# Reshaping a minibinder against a bacterial PIN-domain toxin

The surface this binder covers is mostly helical, with adjoining loops and a short strand, and it mixes aromatic, aliphatic and charged side chains. It belongs to the PIN-domain toxin of a bacterial toxin-antitoxin system. The 73-residue minibinder meets it with an N-terminal loop and two helices.

Target sequence: MIDLVLDANVALDWFLPSEVGIAYSAPLADAVSKGQVRFHVPLHFDVEVCGQLVKTHRRKPEPYSKKWLDTCLDTLDVLPVDTHAIGVNFKVLGDLASAYGLTVYDVPYFHLARMLGIPIASRDRGIIAACKSWNMVHWQPSV

Starting binder: MARYRPSKYTGMSEEEVLREFNESMADVVKVQRDKARELEEAGNFEAARAVNEALEEYLKQFRNLALAAARRR

The predicted pose of the binder on its target:
């Protein structure tokens, strides 16, 4: 069992065809299917992932039909994800964004990984750079 | 905190889950296959192969996630 912080962009690779992202994200989907991984996410992960899938359906209902959207959302509802409230005030959030070199939307993901002392799975270059600067593990697929 | 929600997969066999999944993906599959065919017709064979390989991996992983979700119901 491996505990990871999951960035929204990795989860979205599972539900949207991506020639670039699938090589990184597919091994994690395989690990989920085998019961080998548990994910940890900040509160806004649900809105971020669901919001992008709903937007995709609304912009291109062909091929991203309502049936496609429902299958995505039903699958998401049962993923092994623990949701964390990160109790930081507005000044702390802004200070962390500056310290990490991240957008305020990315801060909760990276900060959660630091607080739990676990790797983060992300394709975001800002998060990858922050992992390097702060000696946090950026999860990598095994070869 | 772990999430709980009754799944639409409750009471469905694995065959029924796969049928629903395949129906849900039919338009996506068609569009991606058409994209690969257009690339082949333009002589871009390596790009066409990349589209088809990514589609097969996408379908494999999404299908397996849906089956895993159904087993957790």
């Amino acid at each position: 069992m491996i505990d990871l912080v999951l960035d929204a962009n990795v989860a979205l690779d599972w539900f949207l065809p991506s020639e670039v992202g699938i090589a990184y994200s597919a091994p994690l989907a395989d690990a989920v299917s085998k019961g080998q991984v548990r994910f940890h996410v900040p509160l806004h992960f649900d809105v971020e992932v669901c919001g992008q899938l709903v937007k995709t359906h609304r912009r291109k209902p062909e091929p991203y039909s309502k049936k496609w959207l429902d299958t995505c959302l039903d699958t998401l509802d049962v993923l092994p994800v623990d949701t964390h409230a990160i109790g930081v005030n507005f000044k702390v959030l802004g200070d962390l964004a500056s310290a990490y070199g991240l957008t305020v939307y990315d801060v909760p993901y990276f900060h959660l990984a630091r607080m739990l002392g676990i790797p983060i799975a992300s394709r975001d270059r800002g998060i990858i750079a922050a992992c390097k600067s702060w000696n946090m593990v950026h999860w990598q697929p095994s070869v | 905190m772990a999430r709980y929600r009754p799944s639409k997969y409750t009471g469905m066999s694995e065959e029924e889950v796969l049928r629903e999944f395949n129906e849900s993906m039919a338009d996506v599959v068609k569009v991606q296959r058409d994209k690969a065919r257009e690339l082949e017709e333009a002589g871009n064979f390596e790009a066409a192969r990349a589209v088809n390989e990514a589609l097969e991996e996408y379908l494999k992983q999404f299908r397996n996630l849906a089956l895993a979700a159904a087993r957790r119901r």

All structures and effects on binding here come from computation, not experiment. Each design is made from, and compared with, the best so far, called the working design. Replacements are always in the binder, and the residues they contact are the target's.

## Design 1

Would ordering threonine in place of Val28 and arginine in place of Ala68 give me a better binder?

Prediction: No, a far worse binder.

Val28, in the first helix, rests against the target's Pro63 and Tyr64, while Ala68, in the second, only grazes Ser33. Threonine may be too polar for its spot, or arginine too bulky, but the variant has no reliable modelled placement to show which.

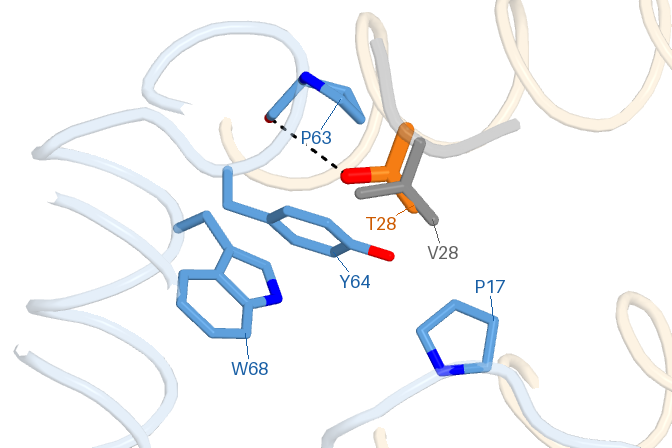
Threonine in place of Val28 near Pro63, Tyr64 and Trp68, with the old side chain gray, the new one orange and target residues blue. The close-ups each come from a single predicted structure, whose polar contacts are dashed; the description keeps to bonds found in a majority of the models.

## Design 2

What consequence does arginine in place of Lys8 have for binding?

Prediction: Binding is essentially unchanged.

Both side chains reach from the binder's loop to form a salt bridge with the target's Asp74. Arginine adds a hydrogen bond to Thr71, with no evident benefit. The starting binder remains the working design.

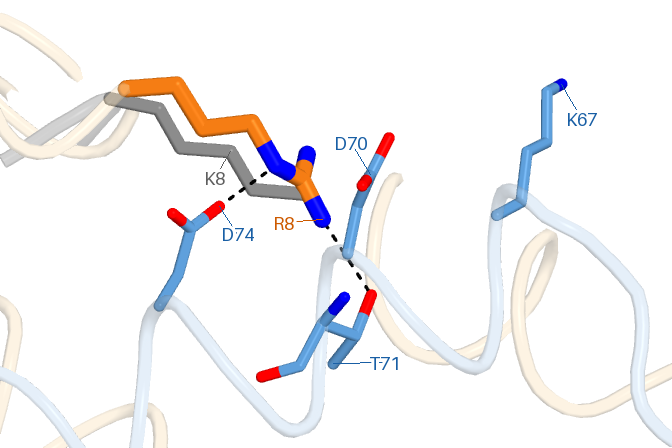
Arginine in place of Lys8 near the target's Thr71 and Asp74.

## Design 3

Is the variant with methionine in place of Leu65 the better binder?

Prediction: Yes, better.

Leu65, in the second helix, lies against the target's Trp14, Ala29 and Val32. Methionine keeps these partners, reaches Phe15 and hydrogen-bonds through its backbone to Ser33. Its longer, flexible side chain probably fills this hydrophobic patch more fully. Met65 enters the working design.

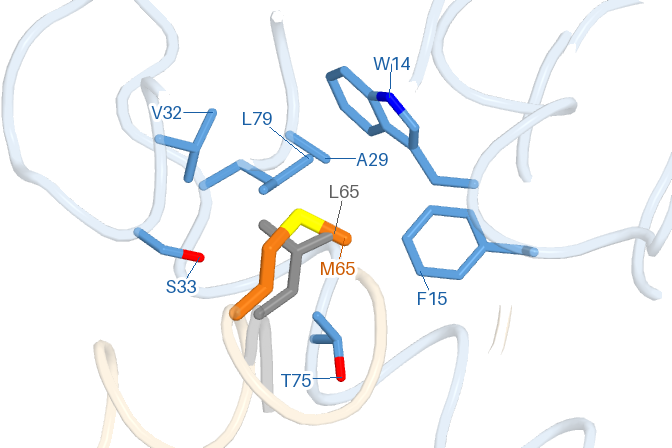
Methionine in place of Leu65 among the target's Trp14, Phe15, Ala29, Val32 and Ser33.

## Design 4

Would ordering isoleucine in place of Val28, lysine in place of Glu57 and tryptophan in place of Met65 improve my binder?

Prediction: Yes, a better binder.

The binder shifts on the target. Position 28 leaves Pro17, Pro63, Tyr64 and Trp68 for Phe15, Thr71 and Cys72. Position 57, in the second helix, keeps Ala26 and trades Ile22 for Asp30, whose charge should suit lysine. Trp65 retains Trp14 and Val32, and its broad ring now reaches Val78, Leu79 and Pro80. The credit cannot be divided, and all three replacements are carried forward.

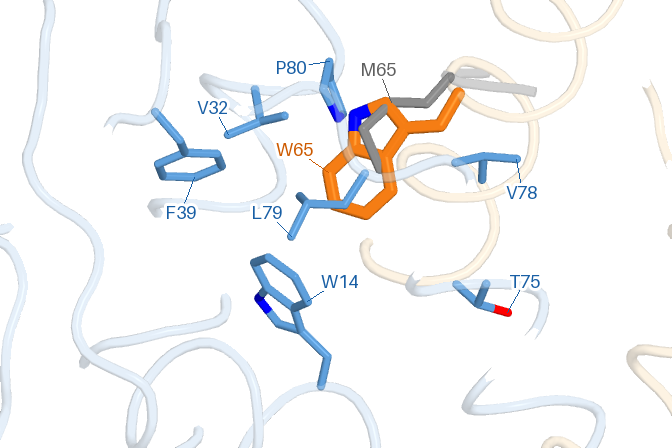
Tryptophan in place of Met65 near the target's Trp14, Val32, Val78, Leu79 and Pro80, with the old binder laid onto the new pose.

## Design 5

In this new working design, what does arginine in place of Lys8 do to binding?

Prediction: Binding stays about the same.

Arginine preserves both the packing and the salt bridge with the target's Asp74. Either long, positive side chain seems to serve, and lysine stays.

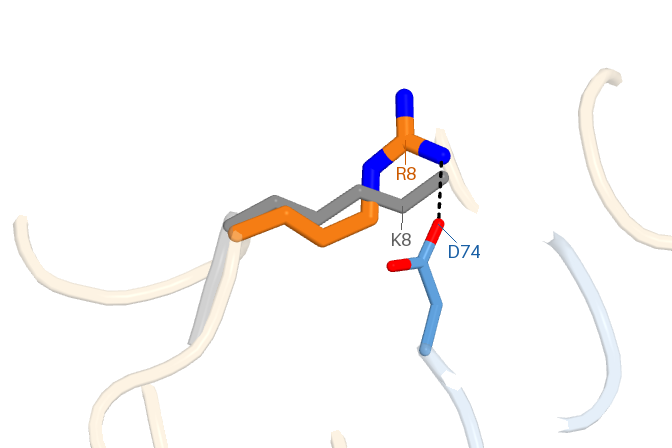
Arginine in place of Lys8 beside the target's Asp74.

## Design 6

Is the variant with asparagine in place of Lys8 the better binder?

Prediction: No, far worse.

Short, neutral asparagine loses Asp74 and finds no lasting partner. The binder shifts, and its Arg5 also loses a salt bridge with the target's Asp46. This suggests that a positive charge at position 8 helps anchor the whole loop.

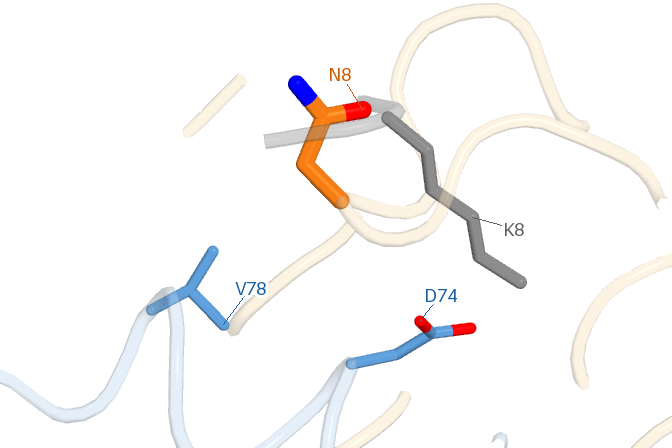
Asparagine in place of Lys8, with the target's Asp74 and Val78.

## Design 7

Would ordering arginine in place of both Lys57 and Ala66 give me a better binder?

Prediction: No, a much worse one.

The binder adopts a different pose. Position 57 abandons Ala26 and Asp30 to pack against Pro17 and hydrogen-bond to its backbone. Position 66, in the second helix, goes from brushing Val78 to brushing Asp30. A long, charged side chain there may be hard to accommodate, but neither replacement is tested alone.

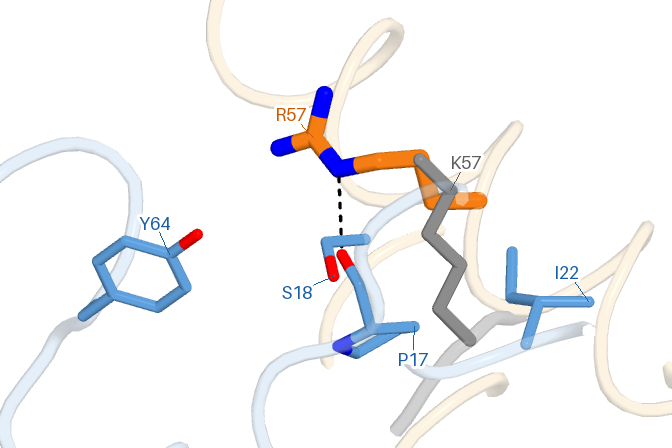
Arginine in place of Lys57 near the target's Pro17 and Ile22, with the old binder laid onto the new pose.

## Design 8

How do tryptophan in place of Ile28 and histidine in place of Lys57 affect binding?

Prediction: Binding becomes far weaker.

Trp28 keeps Phe15, hydrogen-bonds to its backbone and gains Trp68, but gives up Thr71 and Cys72. His57 keeps Ala26 and Asp30 and bonds to the Ala26 backbone. Elsewhere, the binder's Gln32 loses its bond to the Trp14 backbone, and Trp65 loses Pro80. Crowding at position 28 or loss of charge at 57 could outweigh the new hydrogen bonds.

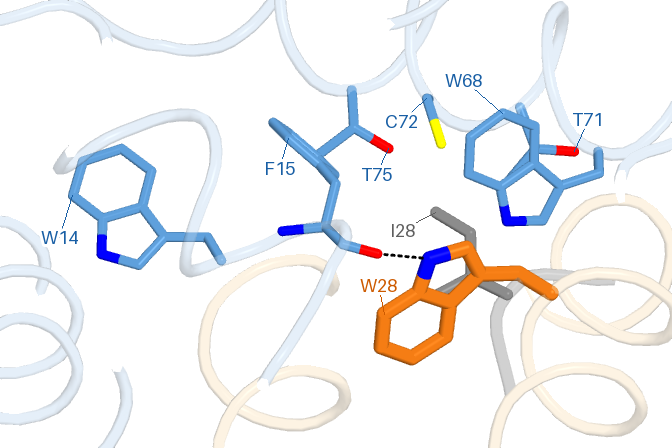
Tryptophan in place of Ile28 among the target's Phe15, Trp68, Thr71 and Cys72.

## Design 9

Is the variant with alanine in place of Trp65 the better binder?

Prediction: No, worse.

Alanine still touches the target's Val78 but cannot reach Trp14, Val32, Leu79 or Pro80. This single replacement supports the idea that a large hydrophobic side chain suits the patch. Trp65 stays.

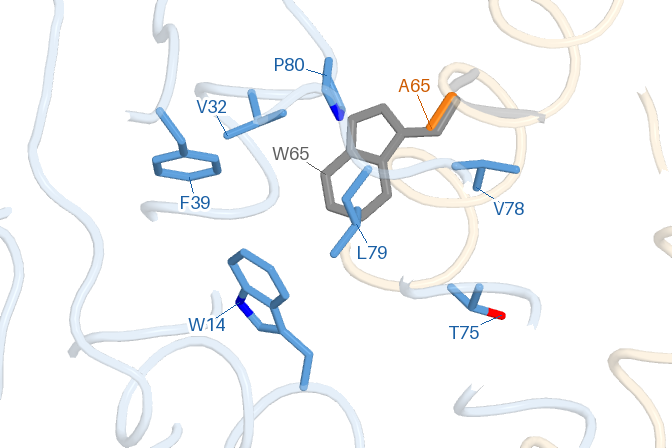
Alanine in place of Trp65 near the target's Trp14, Val32, Val78, Leu79 and Pro80.

## Design 10

Would ordering lysine in place of Met25 and glutamate in place of Asp27 give me a better binder?

Prediction: No, a roughly equivalent one.

Both sit in the first helix. Lys25 lets go of the target's Thr71, while Glu27 lies against Lys67 and Trp68 as aspartate does. The lost contact appears dispensable, and neither replacement is kept.

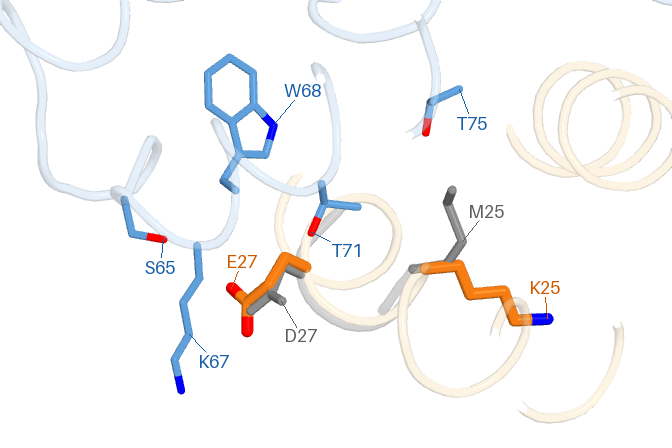
Lysine in place of Met25 and glutamate in place of Asp27 near the target's Lys67, Trp68 and Thr71.

## Design 11

What follows for binding from methionine in place of Arg5, phenylalanine in place of Tyr9 and lysine in place of Ala47?

Prediction: Binding becomes far weaker.

In the loop, Met5 cannot form arginine's salt bridge with Asp46 and only skims Asp77, while position 9 moves from Val78 to Thr71. In the second helix, Lys47 loses alanine's light touch on Glu19. The binder shifts, and its Lys8 loses the Asp74 salt bridge. A loosened loop is a plausible cause, though no single replacement can be blamed.

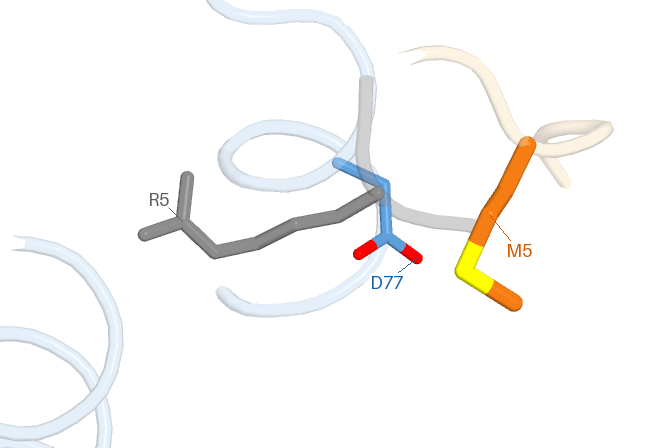
Methionine in place of Arg5 near the target's Asp77, with the old binder laid onto the new pose.

## Design 12

Is the variant with histidine in place of Gln32 and methionine in place of Gln61 the better binder?

Prediction: Yes, better.

His32, in the first helix, keeps glutamine's contact with Pro17 and its hydrogen bond to the Trp14 backbone, and adds packing against Phe15. Met61, in the second, keeps Trp14 and Ala29, reaches Val32 and bonds through its backbone to Ser33. The binder's Ala2 also gains a backbone hydrogen bond to Asp82. Either replacement may improve the fit to this nonpolar surface, and both join the working design.

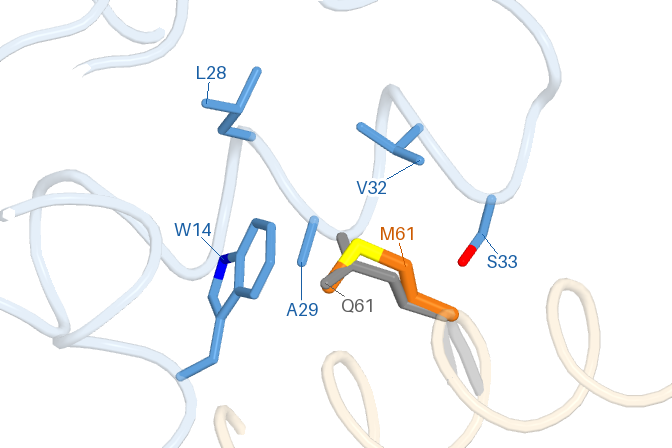
Methionine in place of Gln61 among the target's Trp14, Ala29, Val32 and Ser33.

## Design 13

Would ordering valine in place of Ala2 give me a better binder?

Prediction: No, an equivalent one.

This loop position keeps its backbone hydrogen bond to the target's Asp82, which needs no particular side chain. Valine adds packing against that acidic residue without apparent gain, so alanine stays.

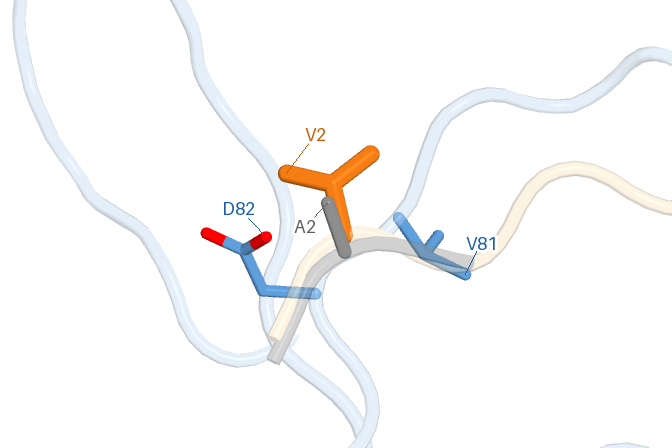
Valine in place of Ala2 beside the target's Val81 and Asp82.

## Design 14

What consequence does histidine in place of Arg3 have for binding?

Prediction: Essentially none.

In the working design, Arg3 in the loop only brushes the target's Leu43 and Val81, and histidine brushes Val81 alone. There seems little to lose here, and the working design stands.

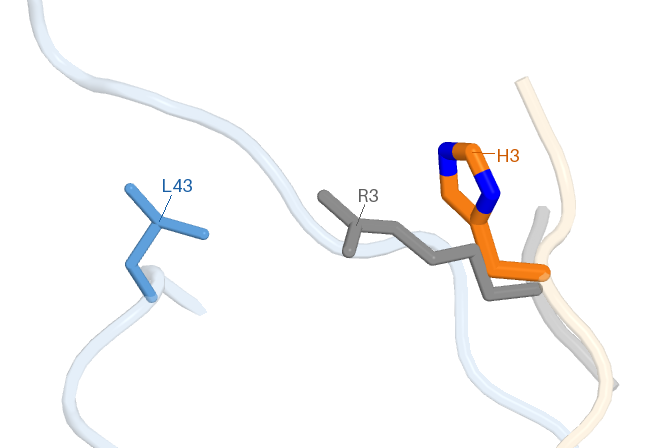
Histidine in place of Arg3 near the target's Leu43.

## Design 15

Is the variant with isoleucine in place of Lys8, lysine in place of Leu39 and arginine in place of Met61 the better binder?

Prediction: No, far worse.

Ile8 packs against Asp70 and Asp74 and bonds to the latter through its backbone, but the salt bridge is gone. Position 39, in the first helix, has no stable contact either way. Arg61 loses Val32 and Ser33 and only grazes Trp14, Ile22, Ala29 and Asp30. The binder's N-terminus also loses its bonds to Asp82 and Thr83. Removing the loop's charge at position 8 and bringing one to a nonpolar patch could both hurt.

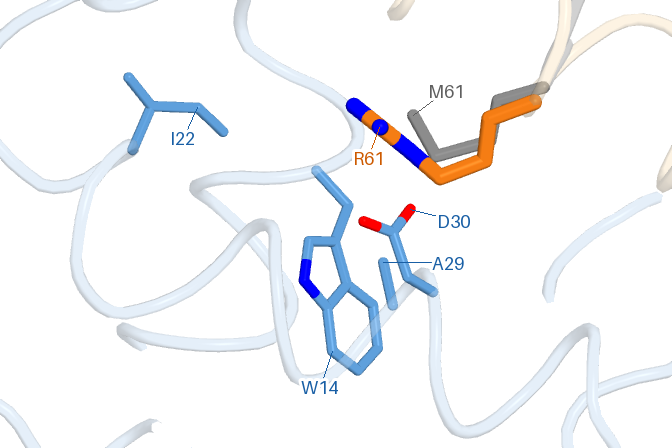
Arginine in place of Met61 near the target's Trp14, Ile22, Ala29 and Asp30, with the old binder laid onto the new pose.

## Design 16

Would ordering leucine in place of both Ala2 and Asp27, with alanine in place of Met61, give me a better binder?

Prediction: No, a comparable one.

Leu2 trades the backbone bond to Asp82 for packing, and Leu27 keeps Lys67 and Trp68. Ala61 loses Trp14, Ala29 and Val32 and merely grazes Ser33. The contacts do not explain why this costs so little: the leucines may compensate, or Met61 may be dispensable.

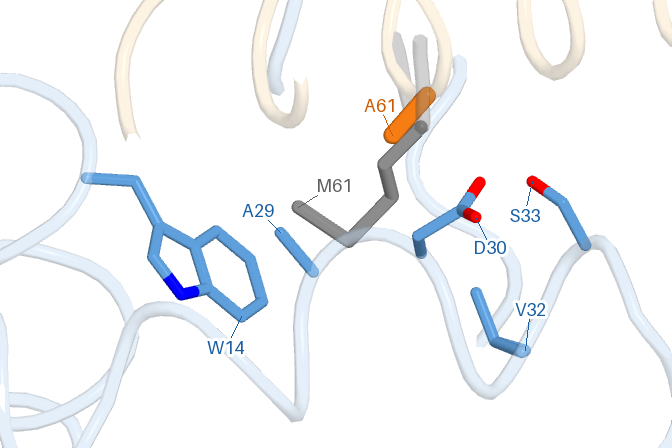
Alanine in place of Met61 near the target's Trp14, Ala29, Val32 and Ser33.

## The final design

Design 12 is the best overall, predicted to bind far better than the start and with a confidently modelled interface. It carries Ile28, His32, Lys57, Met61 and Trp65.

Final binder: MARYRPSKYTGMSEEEVLREFNESMADIVKVHRDKARELEEAGNFEAARAVNEALEKYLKMFRNWALAAARRR

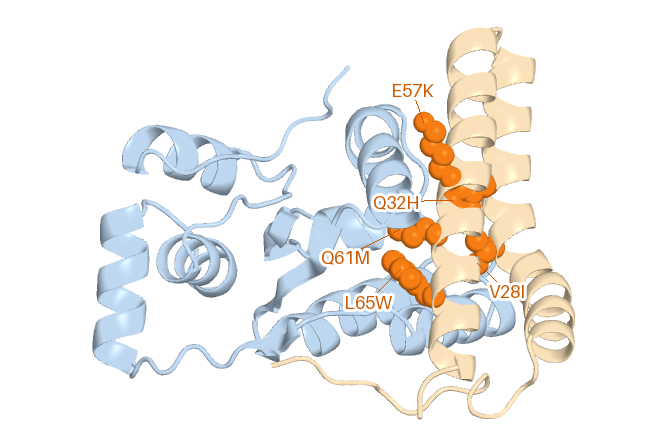
The final complex, target pale blue and binder pale orange, with side chains that differ from the start as orange spheres.

## What this target wants

The predictions favor a large hydrophobic side chain at binder position 65, covering the target's Trp14, Val32, Val78, Leu79 and Pro80. They also favor lysine or arginine at position 8, paired with Asp74. These positions have the clearest support, because each is tested alone.

With less certainty, they favor isoleucine at 28 against Phe15, Thr71 and Cys72, histidine at 32 by the Trp14 backbone, lysine at 57 near Asp30, and arginine at 5 facing Asp46. Methionine fits at 61 but may not be essential. The binder's Tyr58 and Phe62, never varied, add aromatic packing on Trp14. Positions 2, 3, 25 and 27 appear tolerant.

The predictions argue against shrinking position 65 to alanine or removing the charge at 8. Threonine or tryptophan at 28, methionine at 5, histidine at 57, and arginine at 57, 61, 66 or 68 also warrant caution, although each appears only alongside other replacements.